# Editing an antibody Fv against an SRPBCC family protein

The target is an SRPBCC family protein from Actinomycetes: MRTVETSATLHAQPDEIWKVIGNPLRWGEWLVIHKSWKTDVPEALETGVTATAAATVMNMPITIDWTFDEVDRFRSIALSGTTRAAVTLALDIRLRAQGATTGVDVVARINGGMIDGPMGGVFAKSIVGALDKSLAKMGALSA

The starting Fv, numbered sequentially along each chain, is: VH: QVQLQESGPELVKPGASVKISCKASGYTFKFFFDSWVKQSNGKSLEWIGIIIPNLNYTNYNQKFKGKATLTVDQASSTAYMQLNSLTSEDSAVYYCVRTTFKDFYGQYWGQGTTLTVSS VL: DIVLTQSPSSIYASLGERVTLTCKASQDIGKLLNWFQQKPGKSPKTLIYRTSSLADGVPSRFSGGGSGQDYSLTISSLEFEDIGIYYCLQSKVFPLTFGGGTRLEIK

Structure prediction before any mutation:
Amino acid sequence: MRTVETSATLHAQPDEIWKVIGNPLRWGEWLVIHKSWKTDVPEALETGVTATAAATVMNMPITIDWTFDEVDRFRSIALSGTTRAAVTLALDIRLRAQGATTGVDVVARINGGMIDGPMGGVFAKSIVGALDKSLAKMGALSA
Amino acid sequence: QVQLQESGPELVKPGASVKISCKASGYTFKFFFDSWVKQSNGKSLEWIGIIIPNLNYTNYNQKFKGKATLTVDQASSTAYMQLNSLTSEDSAVYYCVRTTFKDFYGQYWGQGTTLTVSS
Amino acid sequence: DIVLTQSPSSIYASLGERVTLTCKASQDIGKLLNWFQQKPGKSPKTLIYRTSSLADGVPSRFSGGGSGQDYSLTISSLEFEDIGIYYCLQSKVFPLTFGGGTRLEIK
């Protein structure tokens, strides 16, 4: 298993950021790995939602079955997923109000598949890079 | 059905170079790993290295650094291994091994390329 | 480099017999161990990946197990077509390394 973390300070309030990340229909605008939803998704995230996504990591197409384990409006999203190659994923996104700005923390945990092998470090760096780009897009959309 | 076809047997003189090819047919993968394996005396297996073209990544067993160079032509699904400065110790059977993202190791093996370096 | 030690070097067994091969790693490899079969004059063929997952088309009489440094391959009922050399490979760290092989023959 590998844990990867990244964060950014966005010049937006938590409720402005939530208009982007709290609406699954907008995930293709900011989340670099996300391509499309294969199942219907609500316009507003809530705890217990399940959905299947088409995603790409390092040009490798994958299908992820997501469960939104906890959605705390304006504060955090926690979700877990599995792939068809028995890889498990956990993604935790947290918003910290900082007055005029918001700190955004992302923690991803990946277990199984190639992440456990000798290429694991290379894959982890690529995932951090994708998350960094995703935070940049999130900031641009929220401004 | 995926099949890997290696170039045919090679008989070469010491000091020469050889370039072995490995072409896939039957199915095209957008993401794959190509590895090469040396088999000496019909039994000893040694991993030479891996190339992952989608990541611009190559890793060599230190024993083969400077001896082997791995490249890929993605358009033709063909991998290459060049062996330089050949000696009789390079005489062996060389396998290409290709793996897709689903099955990590050794999903497809070429038929082997016999290299004989005459002393 | 991780050294894989296979034992025994050779197995002579009767048809229908249960056969177990072992592979010991010089350090913990986290179940990232693969098994291959090579018949004379042929390329290696993958049997098992990640300790216990059967490759496509491999008969169910083959099974794998183990953890840490100690791994095994079992043939539940030996068949004539199972003759050959069996190799283990660790895929935990580079360079990838093979065991020395176990030759399986029929009495």

All structures and outcomes here come from computation, not measurement.

## H:I52→Y/H:K102→L/L:S91→Q

In the starting heavy (H:) and light (L:) chains, H:I52 rests against target M119, H:K102 has no stable partner, and L:S91 grazes target G117 and P118. The candidate is predicted to associate more readily and becomes the parent, the design on which further edits are made.

The pose shifts. H:Y52 meets target M60 and hydrogen-bonds to the M58 backbone, H:L102 reaches V87, and L:Q91 stays peripheral. A new hydrogen bond and a nonpolar replacement for lysine could both help.

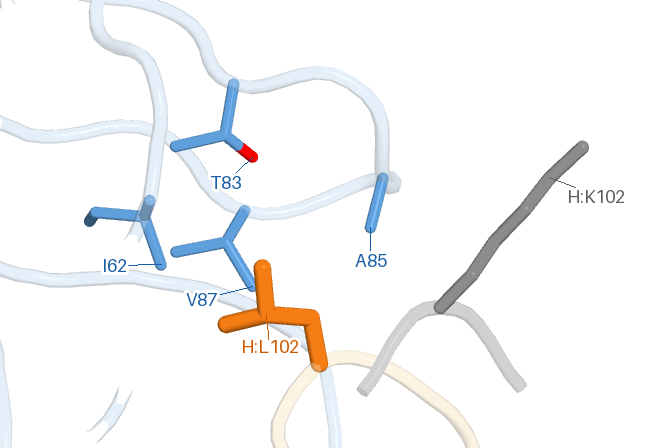
H:K102→L near target I62, T83, A85 and V87, with the old binder overlaid on the new pose (old side chain gray, new orange, target blue). Only one of the repeated predictions is pictured each time, with dashes for its possible hydrogen bonds; the description keeps to bonds found in a majority of the models.

## H:F33→Y/H:D103→P/L:Q91→D

H:F33 contacts M119, H:D103 shares a backbone hydrogen bond with M114, and L:Q91 skims G117 and P118. The model suggests that these edits leave affinity far lower, so the parent stands.

No reliable pose emerges. Proline lacks an amide hydrogen and restricts the backbone, so it may disrupt the pairing with M114, although its effect is not isolated.

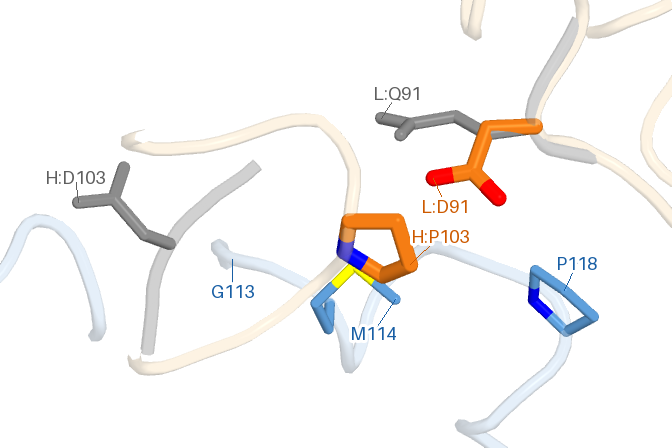
L:Q91→D/H:D103→P overlaid on the parent's pose, near target G113, M114 and P118.

## H:D103→N/H:F104→M/L:L32→F

H:D103 bonds to M114 through its backbone, H:F104 brushes the same methionine, and L:L32 lies against D116. These edits probably impair binding severely and are discarded.

The Fv cannot be placed with confidence, so contacts cannot separate the lost charge from the altered side-chain shapes.

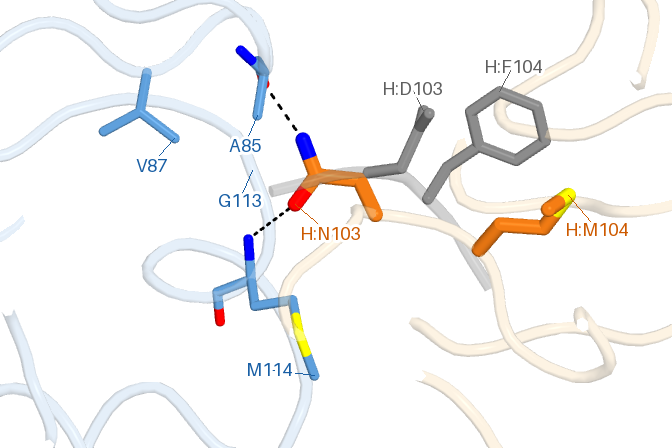
H:D103→N/H:F104→M with target A85, V87, G113 and M114.

## H:F31→L/H:F101→N/H:L102→Y/L:V93→P

H:F31 covers M60 and P61, while H:F101 sits among V57, M60, I115 and F123. H:L102 meets V87, and L:V93 just reaches P118. With these edits, the modelled complex weakens greatly, and the parent is retained.

The pose is uncertain. Putting a small, polar asparagine into the hydrophobic surroundings of H:F101 is one plausible cause.

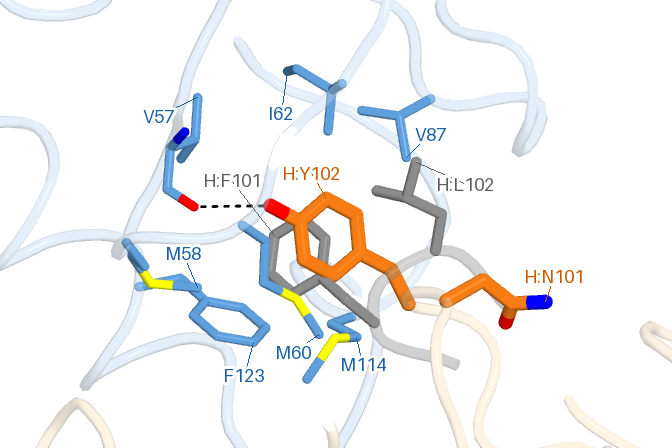
H:L102→Y/H:F101→N with target V57, M58, M60, I62, V87, M114 and F123.

## H:Y57→R/H:F104→I/L:L32→I

H:Y57 leans on the target's helical M119 and V122, H:F104 grazes M114, and L:L32 contacts D116. Predicted binding drops sharply, and the candidate is set aside.

No dependable pose results. Arginine may suit the nonpolar helix surface poorly, or the β-branched isoleucines may fit badly.

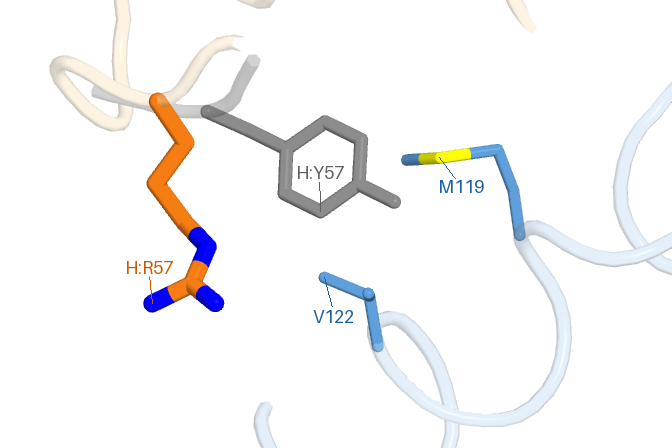
H:Y57→R overlaid on the parent's pose, beside target M119 and V122.

## H:F31→Y/H:N54→S/L:F94→W

H:F31 lies over M60 and P61, H:N54 makes a backbone hydrogen bond to N59, and L:F94 covers P118 and M119. This candidate is expected to associate more readily and becomes the parent.

Those contacts persist, and H:Y31 adds N59. The enlarged aromatics may cover the surface more fully, while serine preserves a bond that needs only backbone.

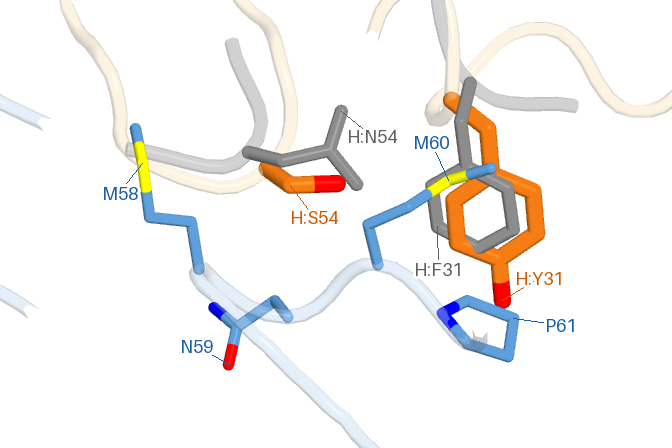
H:F31→Y/H:N54→S beside target M58, N59, M60 and P61.

## H:L55→I/H:G106→L

H:L55 touches M58, whereas H:G106 has no lasting target contact. The model suggests higher affinity, and both edits are carried forward.

H:I55 keeps M58, and H:L106 remains unengaged, but H:L102 gains T83 and H:D103 gains A85. Replacing a flexible glycine may settle CDR-H3 against this target loop, though the isoleucine could also contribute.

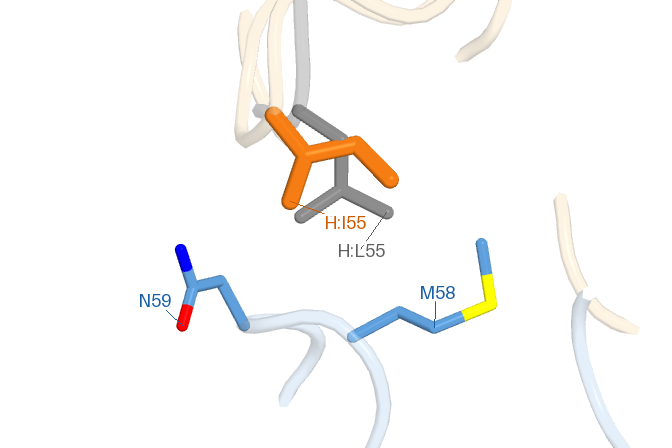
H:L55→I beside target M58 and N59.

## H:Y31→Q/H:F101→I/L:L32→H

H:Y31 contacts M60 and P61, H:F101 bridges M58, M60, M114 and F123, and L:L32 meets D116. The edits probably impair binding greatly, so the parent stays.

H:Q31 disengages and H:I101 retains only M60 and M114, while L:H32 still meets D116. Isoleucine seems too small to replace the bridging ring, even though H:F33 and H:L102 pick up its lost partners.

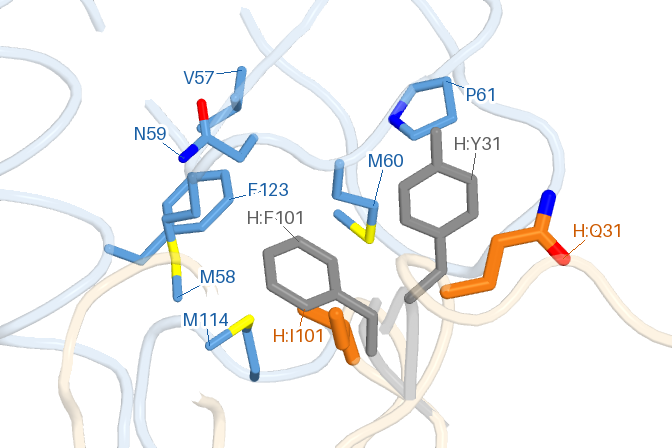
H:F101→I/H:Y31→Q with target V57, M58, N59, M60, P61, M114 and F123.

## H:S54→F/H:F104→D/L:L32→V

H:S54 touches and hydrogen-bonds to N59, H:F104 lies against M114 and M119, and L:L32 contacts D116. Owing to these edits, the predicted complex weakens, and none is kept.

H:F54 preserves the backbone bond, but H:D104 only skims G113 and M114, and L:V32 scarcely reaches D116. H:L102 also loses its backbone bond with M114. A carboxylate is likely a poor substitute for a ring beside methionines.

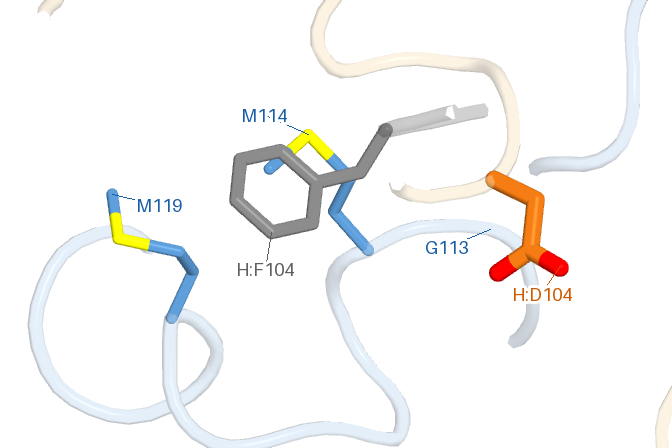
H:F104→D near target G113, M114 and M119.

## H:Y31→Q/L:R50→T

H:Y31 rests on M60 and P61, and L:R50 lightly touches A86 and G113. Binding holds about steady in the model, and the parent remains.

H:Q31 keeps M60, while L:T50 has no stable contact. Glutamine's apparent tolerance here suggests that its earlier setback owed more to H:F101→I or L:L32→H.

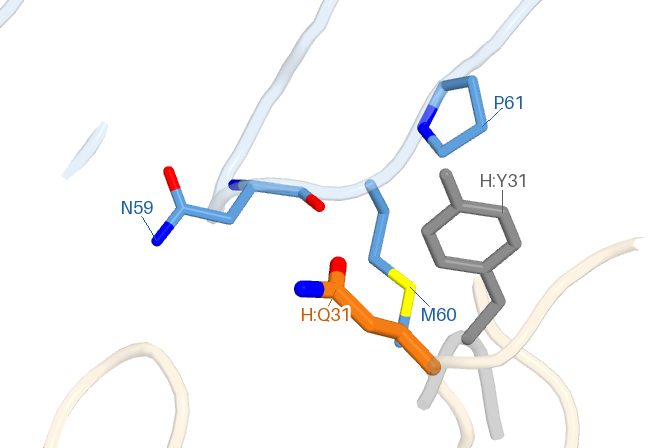
H:Y31→Q beside target N59, M60 and P61.

## H:I55→M/H:Y57→N/L:L32→A

H:I55 contacts M58, H:Y57 meets M119 and V122, and L:L32 touches D116. The candidate is predicted to associate about as readily as the parent, which is retained.

H:M55 keeps M58, but H:N57 and L:A32 disengage, and H:Y52 loses its hydrogen bond. New contacts, including H:Y52 with M119 and H:F101 with I62, may compensate.

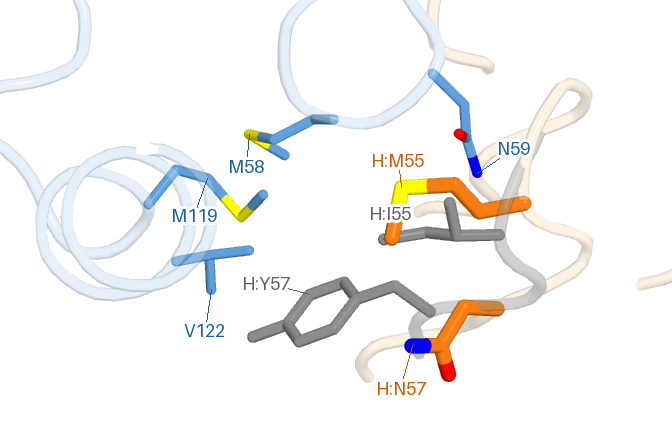
H:I55→M/H:Y57→N with target M58, N59, M119 and V122.

## H:Y31→I/H:Y52→S/L:Q91→W

H:Y31 covers M60 and P61, H:Y52 bonds to the M58 backbone, and L:Q91 brushes G117 and P118. The model suggests much lower affinity, and the edits are dropped.

H:I31 and H:S52 lose contact, and the bond from H:S54 to N59 disappears. L:W91 gains a hold on G113 and G117, apparently too little to offset losses along M58–P61; its bulk may even contribute to them.

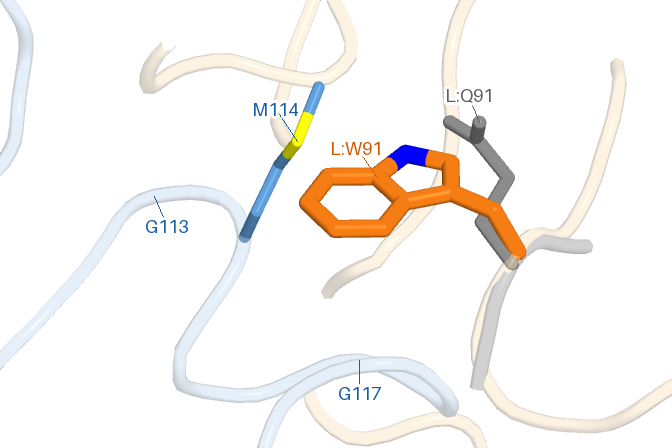
L:Q91→W near target G113, M114 and G117.

## H:K30→A/H:Q107→E/L:Q91→S/L:W94→Y

H:K30 and H:Q107 lack stable target partners, L:Q91 grazes G117 and P118, and L:W94 covers P118 and M119. These edits probably improve binding, and the candidate becomes the parent.

H:A30 and H:E107 remain unengaged, the restored L:S91 stays peripheral, and L:Y94 keeps only P118. Elsewhere, H:F104 gains P118 and L:R50 settles against A86, while H:Y57 loses V122. Smaller light-chain residues may permit a closer fit, but the contacts single out no edit.

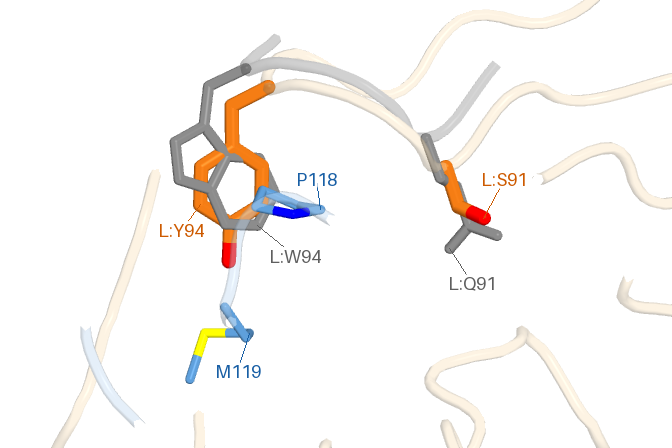
L:W94→Y/L:Q91→S beside target P118 and M119.

## H:D103→E/L:S91→R/L:V93→I

H:D103 touches A85 and hydrogen-bonds to the A86 backbone. L:S91 skims G117 and P118, and L:V93 brushes P118. With these edits, the computed complex weakens greatly, so the parent stands.

The edited light-chain positions remain marginal, but H:E103 disengages, H:L102 loses T83 and V87, and L:R50 loses A86. Glutamate may be too long for this loop, although the bulky arginine could also disturb the fit.

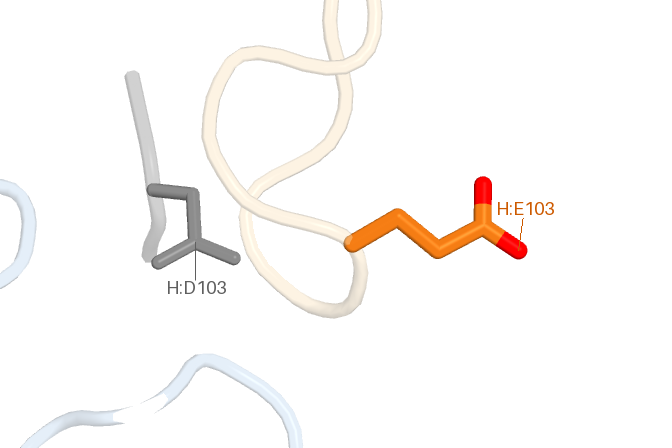
H:D103→E, with the old binder overlaid on the new pose and no target residue close enough to draw.

## The final design and what the target favors

The best design is the candidate made by H:K30→A/H:Q107→E/L:Q91→S/L:W94→Y, which also inherits H:F31→Y/H:I52→Y/H:N54→S/H:L55→I/H:K102→L/H:G106→L. It has a confidently modelled interface and is predicted to bind far better than the start.

Its sequence is: VH: QVQLQESGPELVKPGASVKISCKASGYTFAYFFDSWVKQSNGKSLEWIGIIYPSINYTNYNQKFKGKATLTVDQASSTAYMQLNSLTSEDSAVYYCVRTTFLDFYLEYWGQGTTLTVSS VL: DIVLTQSPSSIYASLGERVTLTCKASQDIGKLLNWFQQKPGKSPKTLIYRTSSLADGVPSRFSGGGSGQDYSLTISSLEFEDIGIYYCLQSKVYPLTFGGGTRLEIK

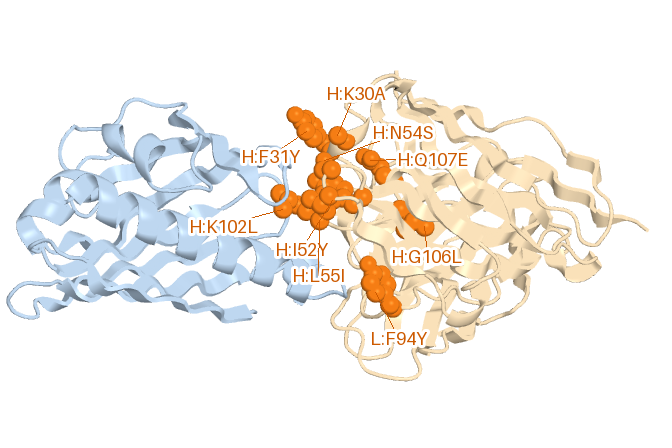
The final complex, with the target pale blue, the binder pale orange and side chains differing from the start as orange spheres.

The predictions favor a largely hydrophobic CDR-H3 against this methionine-rich surface. H:F101 bridges M58, M60, M114 and F123, and H:F104 covers M114, P118 and M119. H:L102 fits against I62, T83, A85 and V87 while pairing with the M114 backbone, and the short, polar H:D103 bonds to A86.

Around this core, they favor H:Y52 and H:S54 for hydrogen bonds to M58 and N59, a nonpolar residue at H:55, and an aromatic at L:94 over P118. H:31, H:57 and L:32 tolerate some substitutions. Although every edit is judged in combination, the predictions argue against removing the rings at H:101 or H:104, replacing H:D103, shrinking H:Y52 to serine, or placing charge or great bulk at L:91.